The target is a toxin of the death-on-curing family, from a type II toxin-antitoxin system of Serratia. Its binding site is built from helices and neighbouring loops, with a hydrophobic patch bordered by charged and polar side chains. The binder is a 115-residue nanobody. Every structure and every effect on binding described here comes from computation, not measurement.

Target sequence: MIFLTAEDIAEFNAEIVPHGRQDGSKVEAVANRVLNAYHYENVTDVYRLAALYLIAISHGHIFLDGNKRTAFQSMALFLGINGIALREDAELG

Starting nanobody: QVQLQESGGGLVQAGGSLRLSCAASGSISSDYFMTWYRQAPGKQREWVATMLYTTGKYYASSVEGRFTLSRDNAKNTVYLQMNSLKPEDTAVYYCNLVQDARGYWGQGTQVTVSS

In silico complex, binder last:
Amino acid sequence: MIFLTAEDIAEFNAEIVPHGRQDGSKVEAVANRVLNAYHYENVTDVYRLAALYLIAISHGHIFLDGNKRTAFQSMALFLGINGIALREDAELG
Amino acid sequence: QVQLQESGGGLVQAGGSLRLSCAASGSISSDYFMTWYRQAPGKQREWVATMLYTTGKYYASSVEGRFTLSRDNAKNTVYLQMNSLKPEDTAVYYCNLVQDARGYWGQGTQVTVSS
């Protein structure tokens, strides 16, 4: 299981919302939340972990703007590096 | 809206090298990432490597140390330098681009590594 870094999540948002301010501690908390779910809460299903990225980023208000777009890209990256590719025009829900 | 073209595949002897390219055209945003997948006949598609637009790079353990990602952002092109090739690397290699939660696929390029 390969997990995202806080840097990867932050860089998605930086590209989606150029010149936006970011709170690095909030982004780090999201990355750690997913790691803790896997290591300590027995969340081992790849789709549940992907959904946790989506929920923690989009509903956690960790960025001033672009949370939903950042959340979708982060979830798609996590799925992709764990062998689950997004199909053309596919919806994840 | 986004078209991908893989190139650089071919026939090579074990121990050899190839460089794959995936060039993107169309409506490209700067939040994309590109992934190389491969599929051998009768096998499931396998993740190989992923390159973010910015700096992130990820490799499957089976290729780490042998394959290297790079890119040219001016051309929206990602490269996969494949060294120390083995017969088990034989597959069709596909690139996949994801932006705005949508995925796009190329047609694939054949890589054949003879023993």
């Amino acid at each position: 299981m390969i997990f995202l870094t806080a840097e990867d999540i932050a860089e998605f948002n930086a590209e989606i919302v150029p010149h936006g301010r970011q709170d690095g501690s909030k982004v780090e908390a999201v990355a750690n939340r997913v790691l803790n779910a896997y290591h300590y809460e027995n969340v081992t299903d790849v789709y549940r972990l992907a959904a946790l990225y989506l929920i923690a980023i989009s509903h956690g208000h960790i960025f001033l703007d672009g949370n939903k777009r950042t959340a979708f890209q982060s979830m798609a990256l996590f799925l992709g590096i764990n062998g689950i590719a997004l199909r053309e025009d596919a919806e994840l829900g | 809206q986004v078209q991908l073209q893989e190139s650089g595949g071919g026939l090579v002897q074990a121990g050899g090298s190839l460089r794959l390219s995936c060039a993107a055209s169309g409506s490209i945003s700067s939040d994309y990432f590109m992934t190389w997948y491969r599929q051998a006949p009768g096998k499931q598609r396998e993740w190989v490597a992923t390159m973010l637009y910015t700096t992130g790079k990820y490799y499957a353990s089976s290729v780490e140390g042998r394959f290297t990602l790079s890119r040219d952002n001016a051309k929206n092109t990602v490269y996969l330098q494949m060294n120390s090739l083995k017969p088990e690397d034989t597959a069709v290699y596909y690139c996949n681009l994801v932006q705005d939660a949508r995925g796009y696929w190329g047609q694939g390029t054949q890589v054949t590594v003879s023993s």

Residues are numbered sequentially along each chain, not by an antibody scheme. At the outset, the nanobody's CDR1 and CDR2 loops reach the target's Asp8, Glu11, Phe12 and Glu15, CDR3 lies by its Arg69, Phe72, Gln73 and Leu86, and the framework also touches the site. All substitutions are in the nanobody. Each is made on the working design, meaning the best so far.

We begin with Asp31Asn in CDR1 and Asn96Tyr in CDR3. This binder is predicted to bind more weakly than the starting one. Asn31 still touches the target's Ile16 and Gln73 but, being neutral, loses the salt bridge to Arg69. Tyr96 reaches the target's Ala85 and hydrogen bonds to the Leu86 backbone, while the nanobody's Trp105 loses its own bond there. The missing charge is a plausible cause, though the two substitutions cannot be separated.

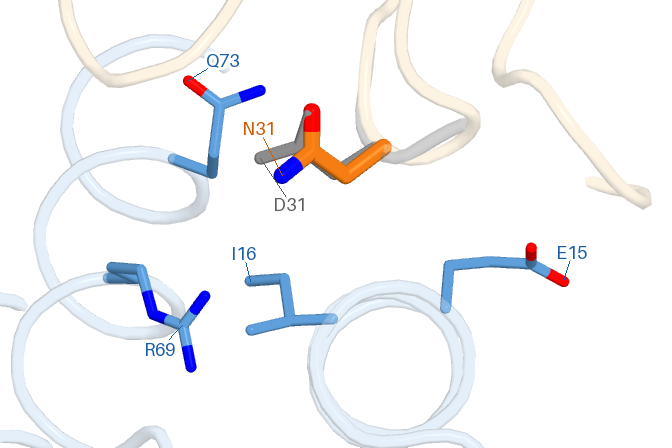
Asp31Asn beside the target's Ile16, Arg69 and Gln73, with the old side chain gray, the new one orange and target residues blue. Dashes in these pictures mark polar contacts in a single prediction; only those that persist from model to model count as bonds in the text.

Given Thr54Asn in CDR2 and Gln99Ile in CDR3, we would expect essentially unaltered binding. Thr54 hydrogen bonds to the target's Glu11, whereas Asn54 holds Glu11 through its backbone and adds a bond to Glu15. Residue 99 only grazes the target's Gln73 in either form. One neutral polar arrangement seems about as good as the other, and the starting design stays.

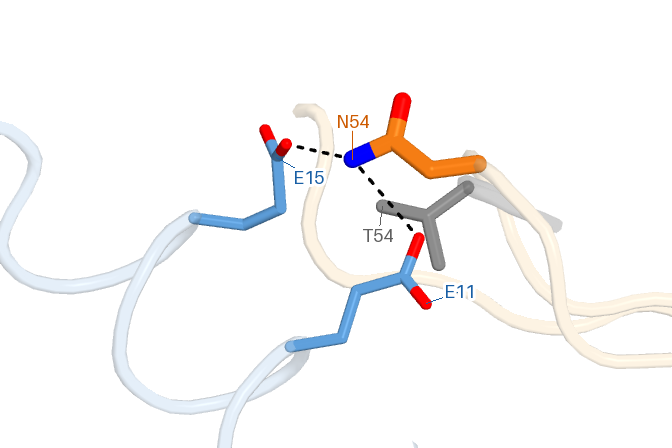
Thr54Asn with the target's Glu11 and Glu15.

If Ser30Tyr in CDR1 is combined with Thr54Asn, the design should come out level with the working design. Ser30 hydrogen bonds to the target's Glu15, which the bulkier Tyr30 hardly reaches. Asn54 again bonds to that glutamate, perhaps making up the loss. Neither substitution is kept.

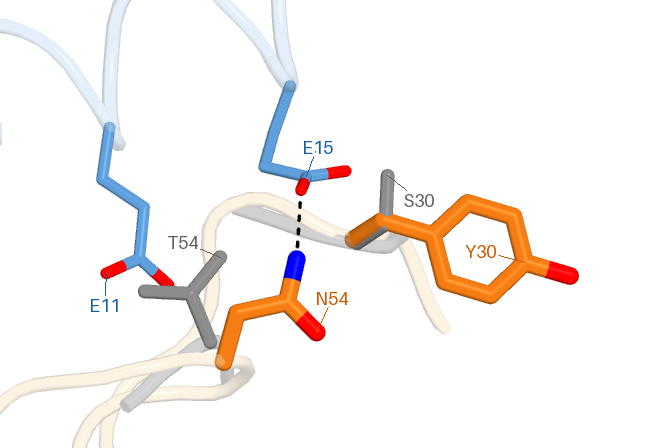
Ser30Tyr and Thr54Asn with the target's Glu11 and Glu15.

Consider Gln99Arg alone: predicted binding goes down. Arginine, like glutamine, just brushes the target's Gln73, and the nanobody's Phe33 even gains a contact with that residue. The contacts do not explain the decline, and the glutamine stays.

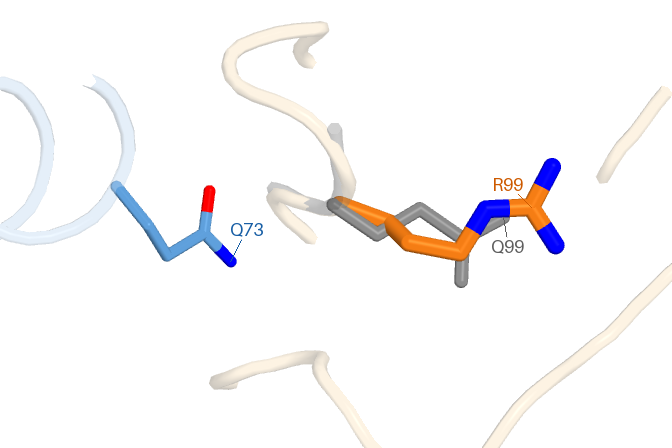
Gln99Arg near the target's Gln73.

When Ala101Gly is applied in CDR3, modelled binding remains about the same. Removing the methyl group gives up packing against the target's Phe72, but the backbone keeps its hydrogen bond to Gln73 and finds another to the Leu92 backbone. The exchange appears even and is not adopted.

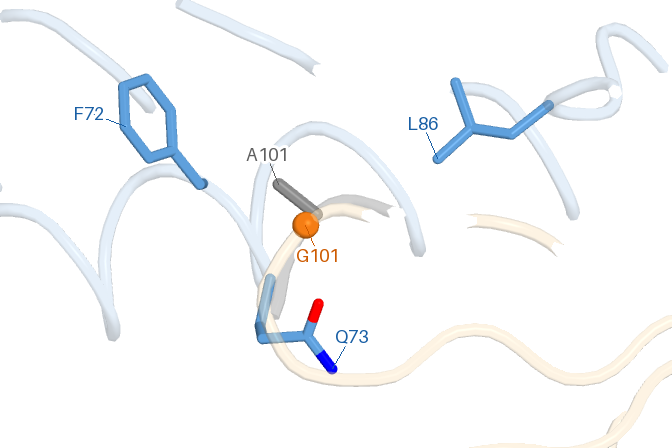
Ala101Gly with the target's Phe72, Gln73 and Leu86.

Next we evaluate Thr54Arg with Ala101His. This binder is predicted to bind more strongly than the working design. Arg54 still packs against the target's Glu11 and Glu15, bonds to Glu11 through its backbone, and adds a salt bridge to Glu15. His101 rests against the target's Phe72, although the backbones of nanobody residues 100 and 101 lose their bonds to Gln73. A positive charge suits this acidic edge and may explain the gain, but the credit belongs to the pair. Both are carried forward.

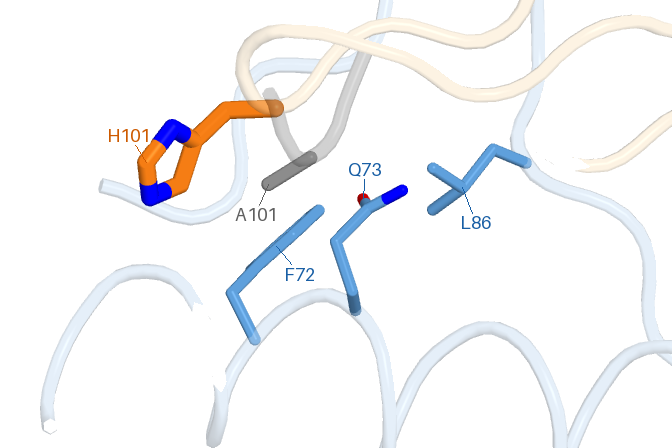
Ala101His with the target's Phe72, Gln73 and Leu86.

With Gly56Ser in CDR2, the expected binding is unaltered. Glycine scarcely touches the target, and the serine hydroxyl adds a hydrogen bond to its Asp8. Next door, however, the nanobody's Thr55 loses its bonds to the target's Glu11. The gain and loss may cancel, and glycine remains.

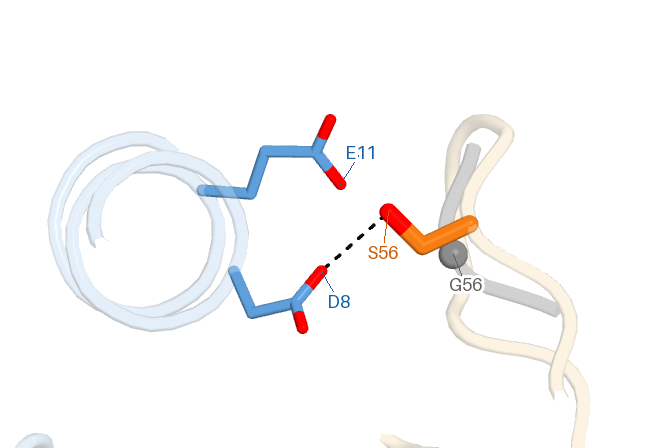
Gly56Ser with the target's Asp8 and Glu11.

Tested on its own, Gly103Asp in CDR3 comes out ahead of the working design in the prediction. Glycine only skims the target's loop from Leu86 to Glu88. Aspartate packs against Leu86 and hydrogen bonds to the Arg87 backbone, while the nanobody's Tyr37 loses a bond to the target's Gly80 backbone. A short side chain that accepts hydrogen bonds seems well suited to this loop, and Asp103 joins the working design.

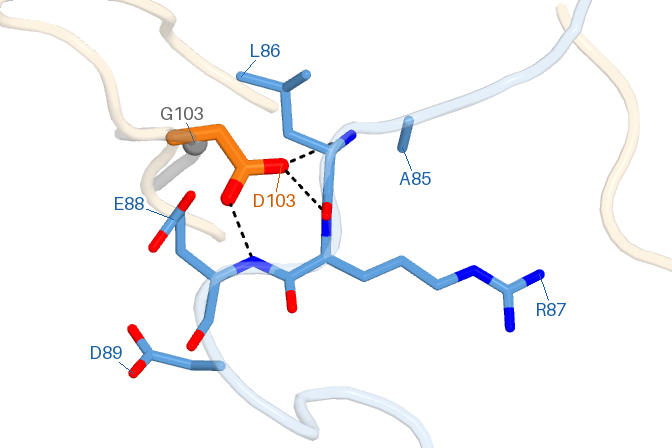
Gly103Asp along the target's loop from Ala85 to Asp89.

Now take His101Met with Arg102Ile: computed binding falls. Methionine lies against the target's Phe72 as histidine does. Arg102 has only marginal contact with the target's Phe72 and Leu86, and Ile102 has no consistent contact. Such small differences do not clearly account for the result, and both substitutions are dropped.

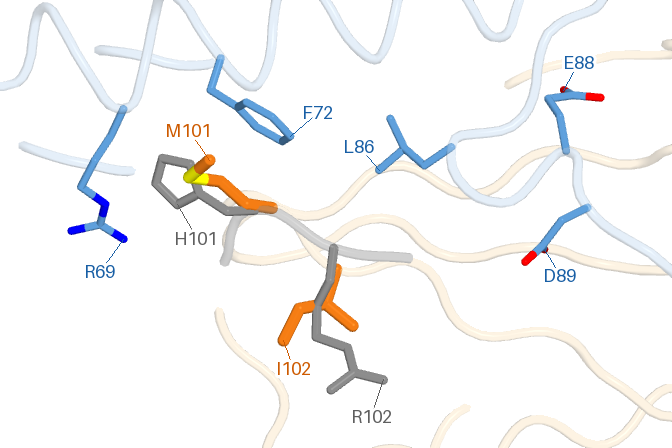
His101Met and Arg102Ile with the target's Arg69, Phe72, Leu86 and Glu88.

When Val98Asn is introduced in CDR3, binding is predicted to weaken sharply. Valine packs against the target's Leu86 while its backbone bonds to Gln73. Asparagine bonds to Gln73 through its side chain instead and loses the Leu86 contact, and the nanobody's Tyr37 comes away from the target's Ala85. This single substitution suggests that a polar amide is a poor replacement for valine's snug hydrophobic fit. Valine stays.

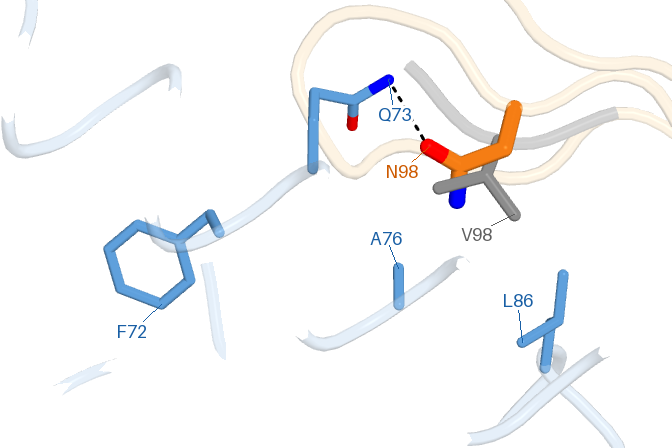
Val98Asn with the target's Phe72, Gln73, Ala76 and Leu86.

We evaluate Tyr32Glu with Phe33Tyr, both in CDR1. This binder is expected to bind far more weakly. Residue 32 is peripheral before and after. Phe33 sits on the target's Phe12, Ala76 and Leu77, whereas Tyr33 trades the Ala76 packing for hydrogen bonds to the backbone of Ala76 and Leu77. The nanobody's Thr55 and Val98 lose their bonds to the target's Glu11 and Gln73. The extra hydroxyl may shift the whole binder, although Glu32 could also contribute. The pair is discarded.

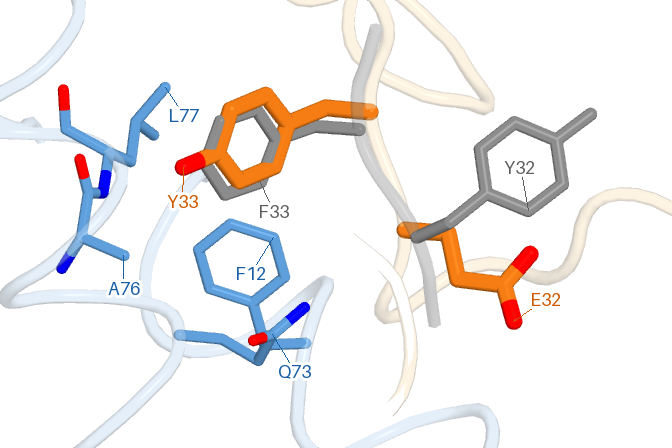
Tyr32Glu and Phe33Tyr with the target's Phe12, Gln73, Ala76 and Leu77.

Given Gly56Phe and Tyr58Leu in CDR2, expected binding is greatly diminished. No reliable complex emerges, so there are no new contacts to read. In the working design, Tyr58 packs against the target's Ile2, Asp8 and Ile81 and hydrogen bonds to Asp8. Leucine cannot make that bond, and a phenyl ring may not fit in place of Gly56. Neither is retained.

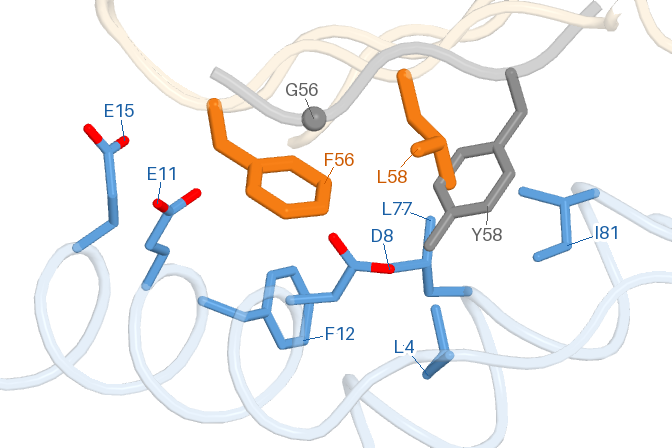
Gly56Phe and Tyr58Leu with target residues including Asp8, Glu11 and Ile81.

If Phe33Ile is paired with Gly56Lys, the design should fall behind the working design. Isoleucine touches the same hydrophobic patch as phenylalanine, plus the target's Gln73, and Lys56 forms a salt bridge with its Asp8. Yet the nanobody's residues 54 and 55 lose their backbone bonds to the target's Glu11, and its Arg102 comes close to the like charge of the target's Arg87. These disturbances may outweigh the new salt bridge, and the pair is set aside.

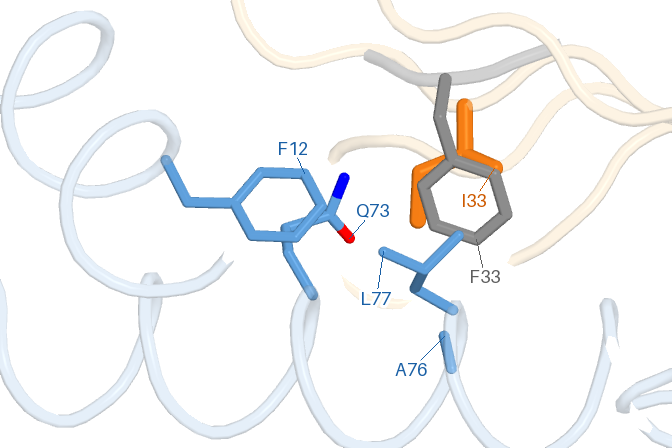
Phe33Ile with the target's Phe12, Gln73, Ala76 and Leu77.

Consider Thr55Ser in CDR2: predicted binding stays put. Serine keeps both the backbone and side-chain hydrogen bonds to the target's Glu11, so threonine's methyl group appears dispensable. With nothing gained, Thr55 remains.

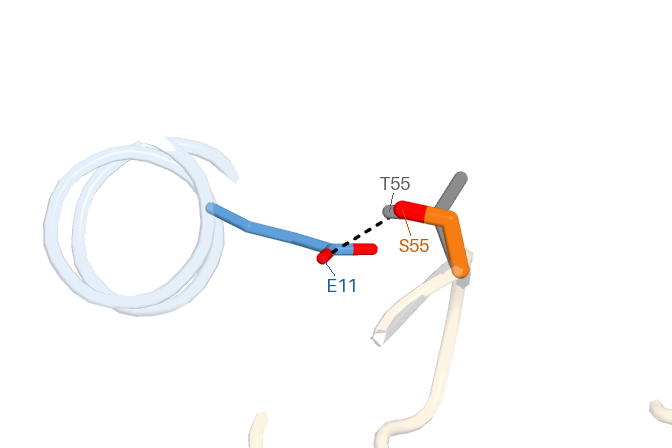
Thr55Ser with the target's Glu11.

When Phe33Val and Thr55Phe are applied together, modelled binding weakens greatly. The binder cannot be placed with confidence. Valine offers much less surface to the target's Phe12, Ala76 and Leu77, and phenylalanine puts a large ring where a hydroxyl meets its Glu11. Either could be responsible, and both are dropped.

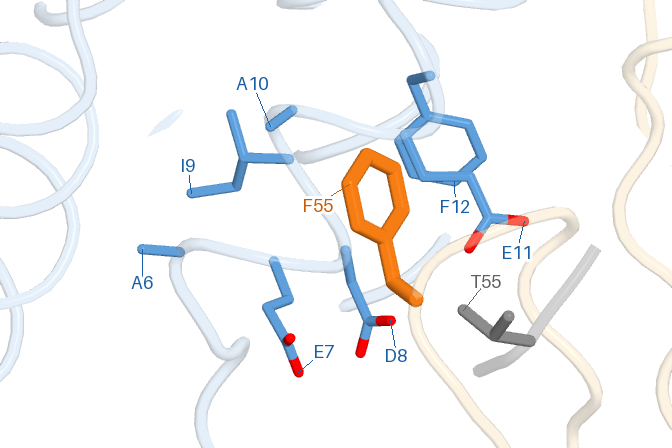
Thr55Phe laid onto the working design's pose, with the target's residues Ala6 to Phe12.

Now we evaluate Tyr58His with Gln99Leu. This binder is predicted to bind more strongly than the working design. Histidine keeps tyrosine's hydrogen bond to the target's Asp8 and its packing on Ile81, but no longer reaches Ile2. Leu99, like glutamine, is barely in contact. Elsewhere, the nanobody's Gly56 backbone gains a bond to the target's Glu11, and its Tyr37 packs against the target's Gly83. The smaller ring may let CDR2 settle closer, though neither substitution is tested alone. Both are carried forward.

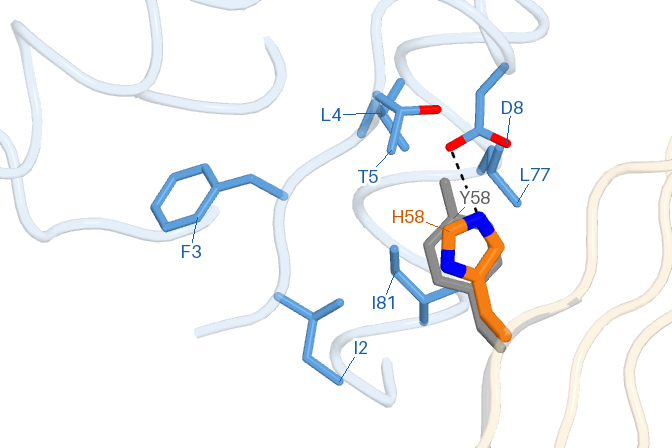
Tyr58His with target residues including Ile2, Asp8 and Ile81.

With Val98Leu and His101Tyr, we would expect diminished binding. Leucine keeps the contact with the target's Leu86 and adds Ala76, but loses the backbone bond to Gln73. Tyr101 meets the target's Phe72 as histidine does. Hydrophobicity alone may not suffice at position 98, where a longer side chain could displace the backbone. The working design is unchanged.

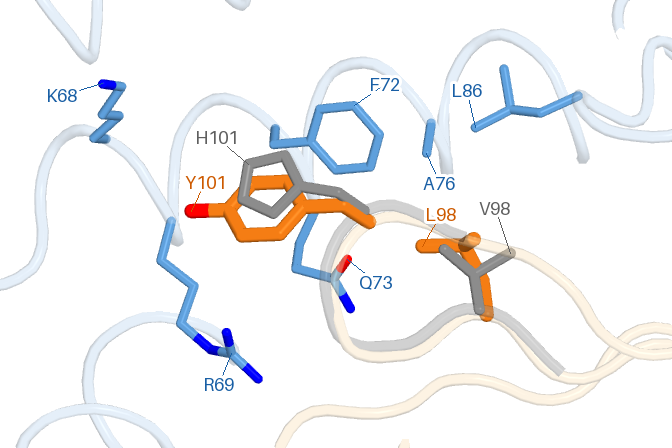
Val98Leu and His101Tyr with the target's Phe72, Gln73, Ala76 and Leu86.

If Thr55Ile is tested with Val98Ile, it should come out far behind the working design. The prediction gives no dependable binding arrangement. Ile55 lacks the hydroxyl that bonds to the target's Glu11, and Ile98 may crowd the space beside its Leu86, but their effects cannot be told apart. Neither is kept.

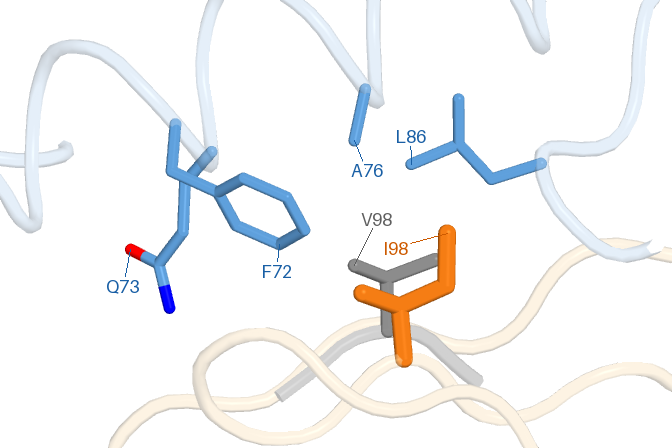
Val98Ile with the target's Phe72, Gln73, Ala76 and Leu86.

The best design overall therefore carries Thr54Arg, Tyr58His, Gln99Leu, Ala101His and Gly103Asp. It is predicted to bind far better than the starting nanobody, with a confidently modelled interface.

Final nanobody: QVQLQESGGGLVQAGGSLRLSCAASGSISSDYFMTWYRQAPGKQREWVATMLYRTGKHYASSVEGRFTLSRDNAKNTVYLQMNSLKPEDTAVYYCNLVLDHRDYWGQGTQVTVSS

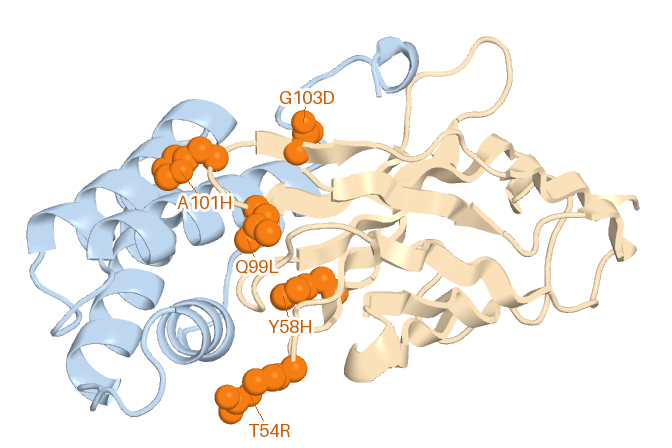
The whole final complex, with the target pale blue, the nanobody pale orange and the side chains that differ from the start as orange spheres.

What the predictions favor for this target is a closely fitted hydrophobic centre with matching polar groups around it. The nanobody's Phe33 and Leu52 cover the target's Phe12 and Leu77, its Trp47 and Thr50 meet the target's Ile81, and its Val98 fits against the target's Leu86 while bonding to Gln73 through the backbone. Every design that replaces Phe33 or Val98 fares worse, although only Val98Asn is tested alone.

Along the target's acidic edge, the favored binder has arginine at 54 for Glu15, a small hydroxyl side chain at 55 for Glu11, glycine or serine at 56, and a hydrogen-bonding ring at 58 for Asp8. It also keeps Asp31 opposite the target's Arg69 and His101 against its Phe72. Asp103, the one gain traced to a single substitution, holds the backbone of the target's Arg87 and, in the final model, forms a salt bridge with it. On that same loop, the nanobody's Arg45 pairs with the target's Glu88, and its Tyr37 and Trp105 pack against the target's Ala85.

The predictions argue against asparagine at 98 and arginine at 99. From paired substitutions, they also suggest avoiding larger residues at 98, hydrophobic bulk at 55 or 56, and loss of the charge at 31. A new hydrogen bond or salt bridge is not enough in itself, since it can come at the expense of contacts already in place.